# Walking an antibody across the Arg20–Ser31 helix of a SPOR domain

Target, a SPOR domain-containing protein from Flavobacteriaceae (possibly one domain of it): MNKNDTDSDRYKVQIYSGNRSGAYDAQEEFSSSFGNWDPSMQYETPNFKIWAGNFRTRLEADRALKKIKKKFPNAFIFKPKKS

Starting antibody Fv, VH and VL: VH: QVQLVQSGAEVKKPGSSVKVSCKASGGTFSKRKIGWVRQAPGQGLEWMGVIYPFNLDADYPQRFQGRVTITADESTATAYMELRSLRSDDTAVYYCARIPNKFALNKDEDYWGQGTLVTVSS VL: DIQMTQSPSSLSASVGDRVTITCRASDMVYNNVNWYQHKPGEAPKLLIYSGDRLQTGVPSRFSGSGSGTDFTLTINNLQPEDFATYYCQQYRHTPYSFGGGTKVEIK

In silico complex, binder last:
């Protein structure tokens, strides 16, 4: 059960890394531009990051990234690491 | 088109507090940040703080030393700015405004309330 | 906190003149700068955002330039309705500070 449902095996798209106000701006603009890939704020000292989506496959993430890059050209796919 | 309508002018005594309202009409402000700006007589524009969408987090300049609180009620599309421990130099016109964000590619986000005069006198 | 140093604090100019107002940020703001026009009894009006982008409905005689820390607002062919005070504002990092303002007097 846990092996198949862990978020550590999912792809996410990072759309922003920087200061707090910029992260809120990115979250706001992403939410207005895209409906499905709920952006969340993560704090990794000293940066505030915005991560979008929760994709099972790289193919799904690649398709989303193509659309996301129209608004966020520096966005990239990654897998979050468990400590 | 969204308009921001502020509460009316107020006269206050030193040491009291004031709470100015800012209602978004004809649309929603819950997806966009709202800033507060004031101008004292003969002075420039002064930033007072911002409230962000989603979690309604707020950010303030240190100079107000915890005297300001910015809140919002999404059900009524209304933002509030409360300034406490009023002094005579808090006499100013107070504005709420939609401030452009750094990623915005559209221009329909710049609108300001009409201003609220707060006079602090003994 | 980022300080915005605006100059001049005031100027006098004739209708038809070219007017230049400058603003310097104390730290990197990239292109996150607005320019506002403010007239007595009215709310401020956005003229320029993102350093050089003209807001809808603003006459093309207004232009912005600069990036990083140094910014300029230019008013070409100054008109009587351009009598106002002008402010730069950075929105890179809160507090979203304003410049001290430039009062433009038509004479």
């Amino acid at each position: 059960m846990n092996k198949n449902d862990t978020d550590s095996d999912r792809y996410k798209v990072q759309i922003y890394s920087g200061n707090r106000s910029g992260a809120y701006d990115a979250q706001e603009e992403f939410s207005s531009s895209f409906g499905n890939w709920d952006p969340s704020m993560q704090y990794e000292t000293p940066n505030f990051k915005i991560w979008a989506g929760n994709f099972r496959t790289r193919l799904e993430a690649d398709r989303a990234l193509k659309k996301i890059k129209k608004k966020f050209p520096n966005a990239f796919i990654f897998k979050p690491k468990k400590s | 088109q969204v308009q921001l309508v502020q509460s009316g002018a107020e006269v206050k005594k030193p040491g009291s507090s004031v709470k100015v309202s800012c209602k978004a009409s004809g649309g929603t402000f819950s997806k966009r940040k709202i800033g507060w700006v004031r101008q004292a007589p003969g002075q420039g524009l002064e930033w007072m703080g911002v409230i962000y969408p989603f979690n309604l987090d707020a950010d303030y300049p240190q100079r107000f030393q915890g005297r300001v609180t910015i809140t919002a009620d999404e059900s009524t599309a209304t933002a509030y700015m409360e300034l406490r421990s009023l002094r005579s130099d808090d006499t100013a016109v107070y504005y709420c405004a939609r401030i452009p964000n750094k990623f915005a590619l559209n221009k329909d986000e710049d609108y300001w309330g009409q201003g609220t005069l707060v006079t602090v006198s003994s | 906190d980022i300080q915005m140093t605006q100059s001049p604090s005031s100027l006098s100019a004739s209708v038809g003149d070219r007017v230049t107002i400058t603003c310097r940020a104390s730290d990197m703001v990239y292109n996150n700068v607005n320019w506002y026009q403010h007239k007595p009894g009215e709310a401020p009006k956005l003229l320029i955002y993102s350093g050089d982008r003209l807001q809808t409905g603003v006459p093309s005689r207004f232009s912005g330039s600069g990036s990083g820390t140094d910014f300029t607002l230019t008013i070409n062919n100054l008109q009587p309705e351009d009598f106002a005070t002008y402010y730069c504002q950075q929105y890179r990092h809160t507090p979203y500070s304003f410049g001290g303002g430039t009062k433009v007097e038509i004479k």

SPOR domains are best known for binding bacterial cell-wall peptidoglycan. Residues are numbered sequentially along each chain. Every structure, and every effect on binding described here, comes from computation, not from a laboratory measurement.

The site centers on a target helix, from Arg20 to Ser31, flanked by Tyr16, Asn19, Pro39, Lys71 and Phe72. It mixes a positive charge (Arg20), several negative ones (Asp25, Glu28, Glu29) and aromatic rings (Tyr16, Tyr24, Phe72).

In the starting model, VH did most of the work. Arg32 and Lys33 in CDR-H1 paired with target Glu28 and Asp25. In CDR-H2, Tyr52 and Asn55 lay against Tyr24, Phe54 covered Gln27, Glu28 and Ser31, and Asp57 and Asp59 formed salt bridges with Arg20. In CDR-H3, Phe103 nestled among Tyr16, Asp25, Ala26, Glu29 and Phe72. VL contributed CDR-L3, near Asn19 and Ser21. This design was the first reference.

## VH leucine 105 to phenylalanine

This CDR-H3 substitution was predicted to be harmless, leaving the reference in place. Leu105 had only grazed target Glu29, and Phe105 only grazed Lys71. A larger side chain probably gains little where it hardly meets the target.

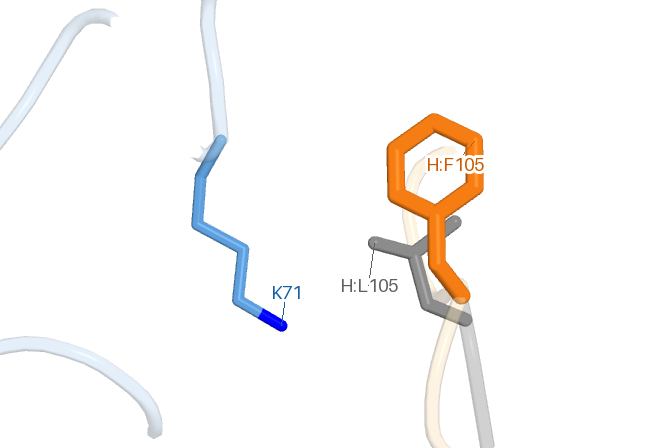
VH leucine 105 to phenylalanine, with the old side chain in gray, the new one in orange and target Lys71 in blue. In every panel, a dashed line is a polar contact in that particular model; a bond that most other predictions lack is treated as absent in the text.

## VH proline 53 to glycine, phenylalanine 54 to alanine, aspartate 59 to tyrosine

Together, these three CDR-H2 substitutions were expected to reduce affinity, so the reference stayed. Phe54 had covered Gln27, Glu28 and Ser31, Asp59 had bridged Arg20, and Pro53 had made slight contact with Glu28. The variant's placement on the target was unreliable, so its new contacts cannot be read. Losing a large ring and a negative charge may both have hurt, but the shares are unknown.

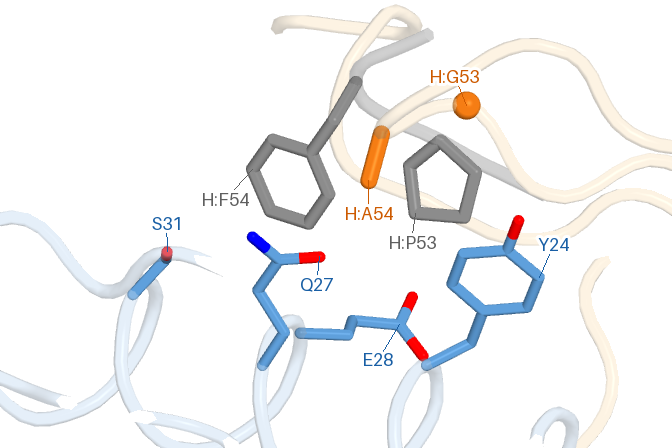
VH proline 53 to glycine and phenylalanine 54 to alanine, near target Tyr24, Gln27, Glu28 and Ser31.

## VH tyrosine 52 to methionine, VH phenylalanine 103 to tyrosine, VL threonine 94 to valine

This variant, altered in CDR-H2, CDR-H3 and CDR-L3, ranked far lower than the reference, which was kept. Tyr52 had packed against target Tyr24, Phe103 had filled the pocket around Tyr16, Asp25, Ala26, Glu29 and Phe72, and Thr94 had lightly touched Ser21. No dependable complex was predicted. Adding a polar hydroxyl at Phe103 may be costly in so enclosed a spot, though the other two changes could share the blame.

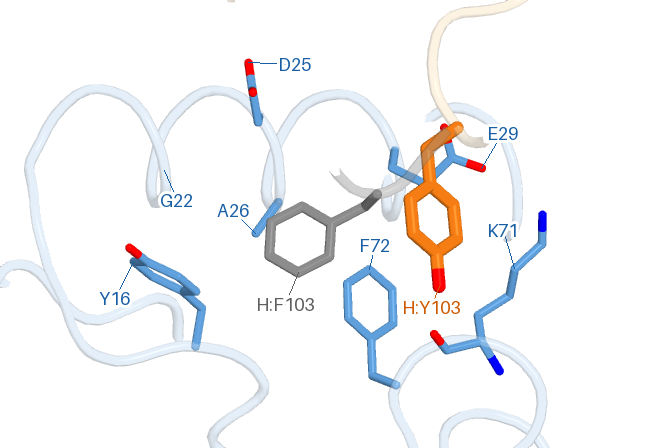
VH phenylalanine 103 to tyrosine, laid onto the earlier design's pose, with target Tyr16, Asp25, Ala26, Glu29 and Phe72 among the residues drawn.

## VL histidine 93 to serine

This lone CDR-L3 substitution was computed to be favorable, and the variant became the reference. His93 had packed on target Asn19, whereas Ser93 made only light contact with Asn19 and Ser21. Nearby, VL Tyr96 gained a hydrogen bond to Ser21 as the backbone of VL Arg92 lost one. The smaller side chain may simply have let the loop settle differently.

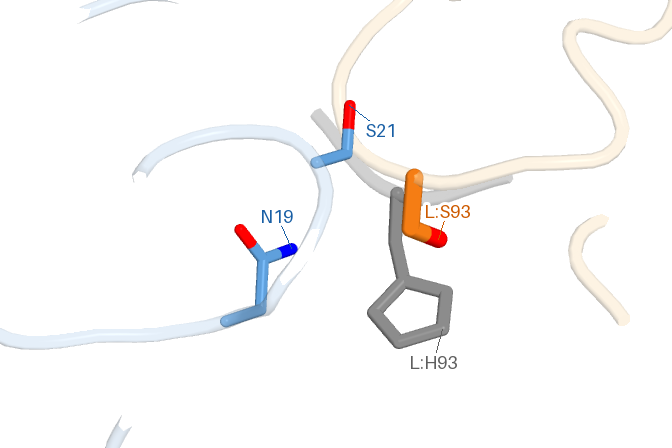
VL histidine 93 to serine, beside target Asn19 and Ser21.

## VH proline 53 to leucine, VH asparagine 101 to lysine, VL tyrosine 96 to tryptophan

The combination was predicted to be very harmful, and the reference held. Pro53 had brushed Glu28, Asn101 had packed on Asp25, and Tyr96 had hydrogen-bonded to Ser21. A lysine beside Asp25 and Glu28 looks sensible on charge alone, yet no trustworthy pose emerged. The contacts therefore do not show which substitution did the damage.

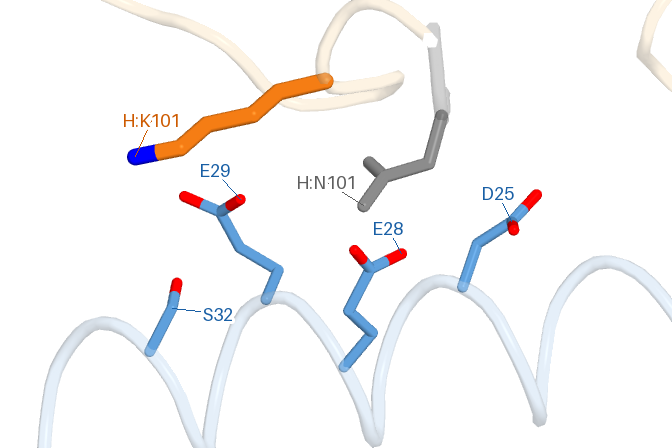
VH asparagine 101 to lysine, with target Asp25, Glu28, Glu29 and Ser32.

## VH aspartate 59 to asparagine

Though small, this CDR-H2 substitution ranked far lower, and the reference was unchanged. Asp59 had formed a salt bridge with target Arg20. Asparagine is nearly the same size but carries no charge, so the loss of that charge pairing is the likeliest reason. The variant's own pose was too uncertain to confirm it.

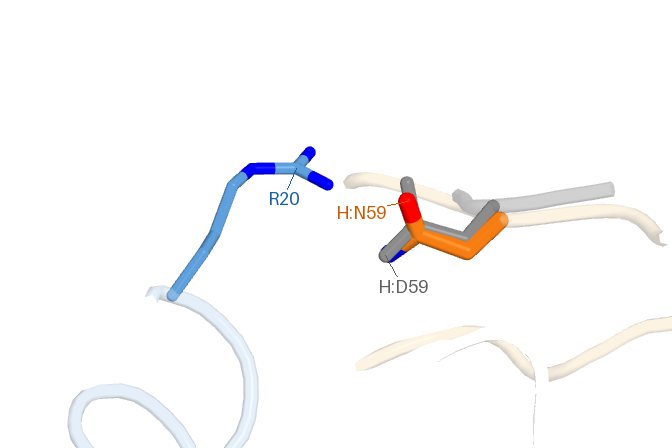
VH aspartate 59 to asparagine, laid onto the earlier design's pose, facing target Arg20.

## VH asparagine 101 to serine, lysine 102 to arginine

This CDR-H3 pair was computed to be neutral, so neither substitution was carried forward. Ser101 still packed on target Asp25. Arg102 kept the contacts of Lys102 with Gly22 and Asp25 and added hydrogen bonds to Tyr16 and Asn19, while the backbone of VH Lys33 lost its bond to Glu28. That loss may have offset the gains.

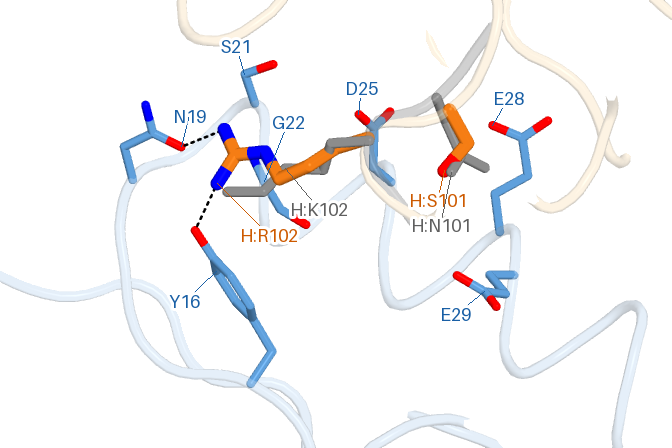
VH asparagine 101 to serine and lysine 102 to arginine, with target Tyr16, Asn19, Gly22 and Asp25 among the residues drawn.

## VH arginine 32 to tyrosine, VH proline 53 to glycine, VL arginine 92 to asparagine

Spread over CDR-H1, CDR-H2 and CDR-L3, these substitutions were together predicted to be harmless, and the reference remained. Tyr32 gave up Arg32's salt bridge with target Glu28, Gly53 made no lasting contact, and Asn92 lost the backbone hydrogen bond to Asn19. VH Phe54 shifted from Ser31 toward Tyr24. With so much lost and little gained, the contacts do not fully explain the even result.

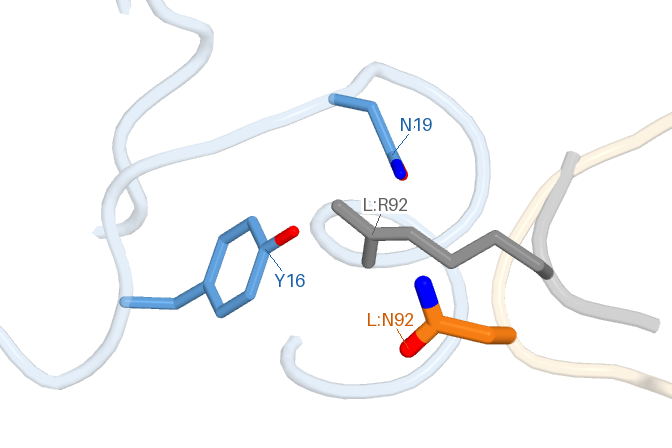
VL arginine 92 to asparagine, near target Tyr16 and Asn19.

## VH tyrosine 52 to isoleucine, VH asparagine 101 to lysine, VL serine 93 to tyrosine

This variant was expected to reduce affinity severely, and the reference was retained. Tyr52 had packed on target Tyr24, Asn101 on Asp25, and Ser93 had lightly touched Asn19 and Ser21. Isoleucine removes the aromatic ring facing Tyr24, a plausible cost. Without a reliable pose, however, the three effects cannot be separated.

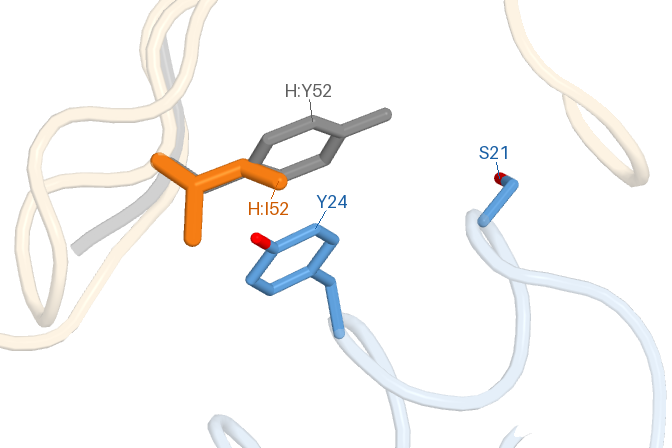
VH tyrosine 52 to isoleucine, laid onto the earlier design's pose, beside target Ser21 and Tyr24.

## VL tyrosine 96 to histidine

On its own, this CDR-L3 substitution was computed to be unfavorable, so Tyr96 stayed in the reference. Tyr96 had hydrogen-bonded to target Ser21, while His96 only skimmed it. The missing hydrogen bond is a reasonable explanation for the drop.

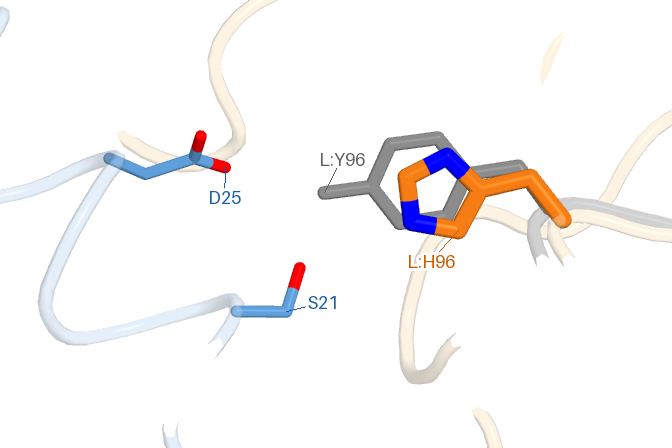
VL tyrosine 96 to histidine, with target Ser21 and Asp25.

## VH lysine 31 to tryptophan, tyrosine 52 to lysine, proline 53 to asparagine

These CDR-H1 and CDR-H2 substitutions ranked far lower as a set, and the reference stood. Lys31 had touched Glu28 and Ser31 lightly, Pro53 had touched Glu28, and Tyr52 had packed on Tyr24. Replacing Tyr52's ring with a flexible charged chain may have hurt, but the pose was not dependable and the set was never split.

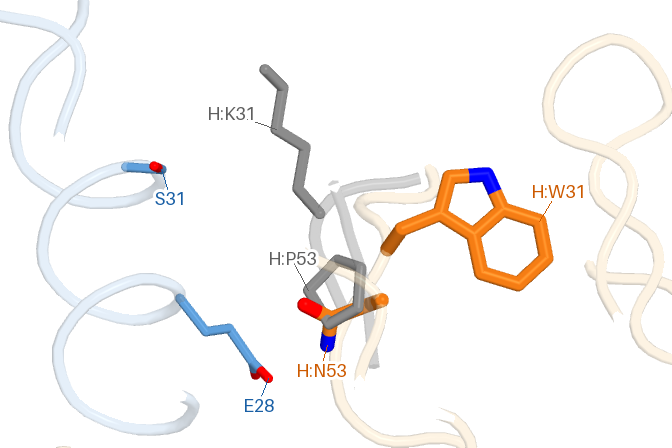
VH lysine 31 to tryptophan and proline 53 to asparagine, laid onto the earlier design's pose, near target Glu28 and Ser31.

## VH tyrosine 52 to tryptophan, VL tyrosine 96 to asparagine

This pair was predicted to make no real difference, and the reference was kept. Trp52 still packed on target Tyr24, reached Ser21 and hydrogen-bonded to Asp25. Asn96 lost its hold on Ser21, and VH Asn55 lost its hydrogen bond to Tyr24. The larger aromatic residue may have compensated for those losses.

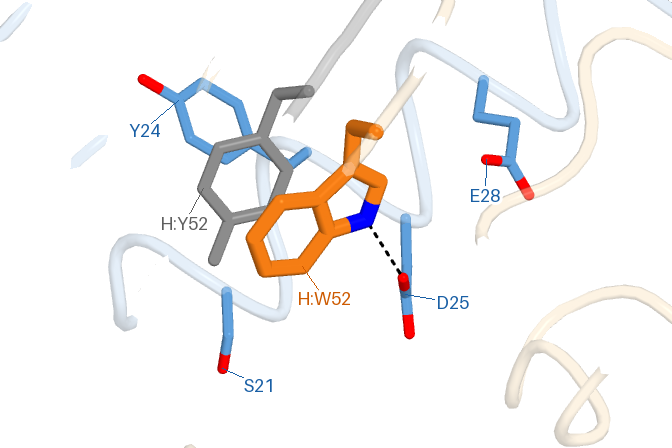
VH tyrosine 52 to tryptophan, with target Ser21, Tyr24, Asp25 and Glu28.

## VH asparagine 55 to tryptophan, VH asparagine 101 to glutamine, VL tyrosine 96 to asparagine

The combination was computed to be strongly unfavorable, leaving the reference as it was. Asn55 had packed on and hydrogen-bonded to target Tyr24, Asn101 had packed on Asp25, and Tyr96 had bonded to Ser21. Asn96 had been tolerated alongside Trp52, so suspicion falls more on the bulky Trp55 or on Gln101. No reliable pose was available to decide between them.

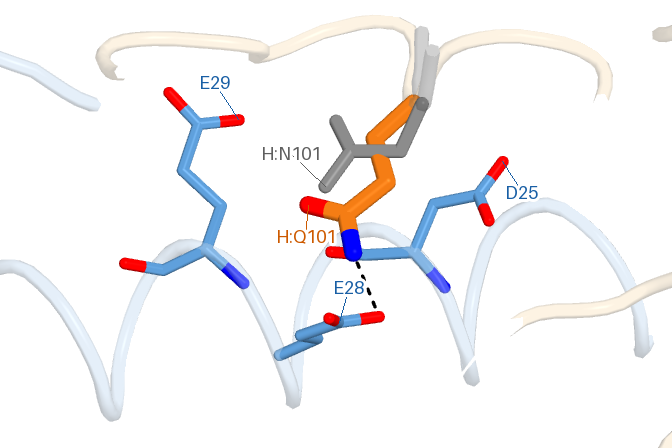
VH asparagine 101 to glutamine, near target Asp25, Glu28 and Glu29.

## VH asparagine 55 to alanine, alanine 104 to serine

This CDR-H2 and CDR-H3 pair was expected to enhance affinity, and the variant became the new reference. Ala55 still packed on target Tyr24 without Asn55's hydrogen bond, while Ser104, like Ala104, only touched Glu29. VH Phe54 also let go of Glu28. The contacts give no clear source for the gain, though a small nonpolar residue evidently suited the space by Tyr24.

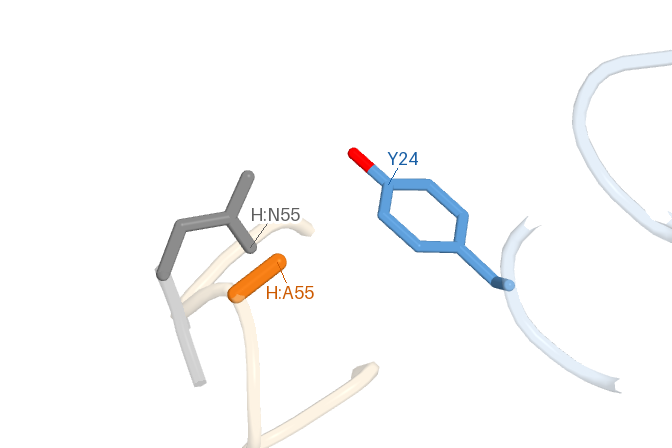
VH asparagine 55 to alanine, against target Tyr24.

## VH phenylalanine 54 to leucine, VH lysine 102 to arginine, VL arginine 92 to tyrosine

Together these substitutions ranked higher, and all three were carried forward. Leu54 kept its packing on target Gln27 but left Ser31. Arg102 added a hydrogen bond to Asn19 and a salt bridge with Asp25. Tyr92 kept the backbone bond to Asn19 and also packed on it. The extra polar and aromatic contacts may explain the gain, without showing which mattered most.

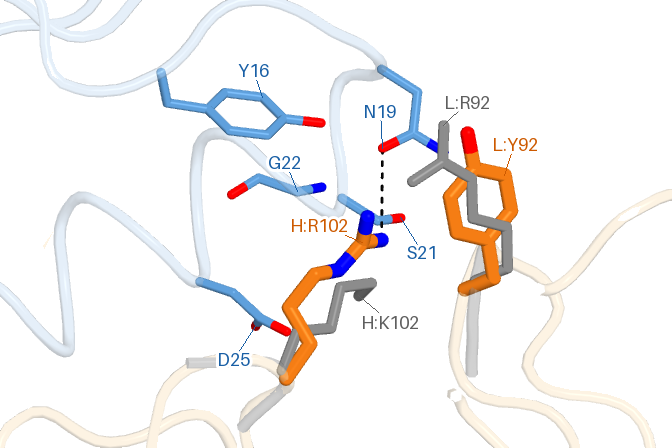
VH lysine 102 to arginine and VL arginine 92 to tyrosine, with target Tyr16, Asn19, Ser21, Gly22 and Asp25.

## VH proline 53 to leucine, aspartate 57 to valine, asparagine 101 to histidine

This CDR-H2 and CDR-H3 set was predicted to be helpful, and the variant became the reference. Leu53 gained a backbone hydrogen bond to target Glu28. Val57 gave up Asp57's salt bridge with Arg20 but still packed on Tyr24. His101 packed on Asp25 and Glu28 and hydrogen-bonded to Glu28 and Glu29. Arg102 lost its salt bridge with Asp25. Closer engagement of the acidic residues may outweigh the losses, but the credit is shared.

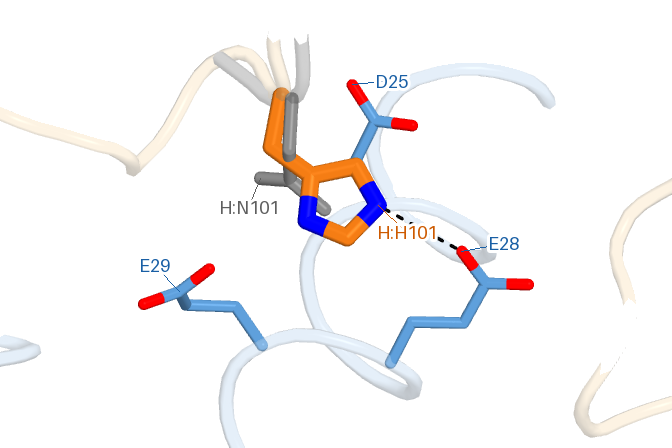
VH asparagine 101 to histidine, with target Asp25, Glu28 and Glu29.

## The final design

The best design overall was this latest reference, which was predicted to rank far above the starting antibody: VH: QVQLVQSGAEVKKPGSSVKVSCKASGGTFSKRKIGWVRQAPGQGLEWMGVIYLLALVADYPQRFQGRVTITADESTATAYMELRSLRSDDTAVYYCARIPHRFSLNKDEDYWGQGTLVTVSS VL: DIQMTQSPSSLSASVGDRVTITCRASDMVYNNVNWYQHKPGEAPKLLIYSGDRLQTGVPSRFSGSGSGTDFTLTINNLQPEDFATYYCQQYYSTPYSFGGGTKVEIK

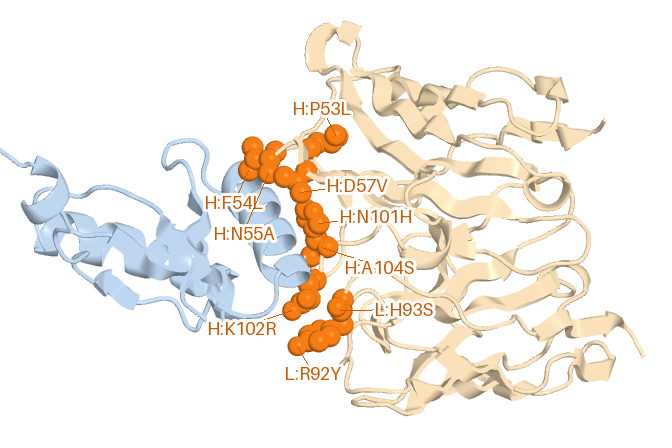
The whole final complex, with the target in pale blue, the binder in pale orange and the side chains that differ from the start as orange spheres.

## What this target wants from a binder

The predictions favor a VH that grips the helix from three sides, with VL in support. The clearest lesson concerns VH position 59. It needs a negative charge for target Arg20, since removing only the charge was computed to be very costly. Asp57, which faced the same arginine, proved replaceable by valine in a favorable set.

Near Tyr24, the predictions favor an aromatic residue at VH 52. Tryptophan was tolerated, while methionine, isoleucine and lysine appeared only in failing combinations. Small alanine suited VH 55, where tryptophan belonged to a poor set. At VH 54, leucine worked in a good combination and alanine sat in a bad one, which hints at a need for greasy bulk.

Against the acidic patch of Asp25, Glu28 and Glu29, Lys33 stayed throughout, and histidine at VH 101 came with a gain. Positive charge alone is no guarantee, as lysine at 101 twice accompanied severe losses. Arginine at VH 102 ranged from neutral to helpful, always in company. Phe103 is best left alone, because its one replacement, tyrosine, came in a failing set.

On VL, the predictions favor serine at 93 and tyrosine at 96, each supported by a substitution tested alone. Tyrosine at 92 is promising but was never isolated.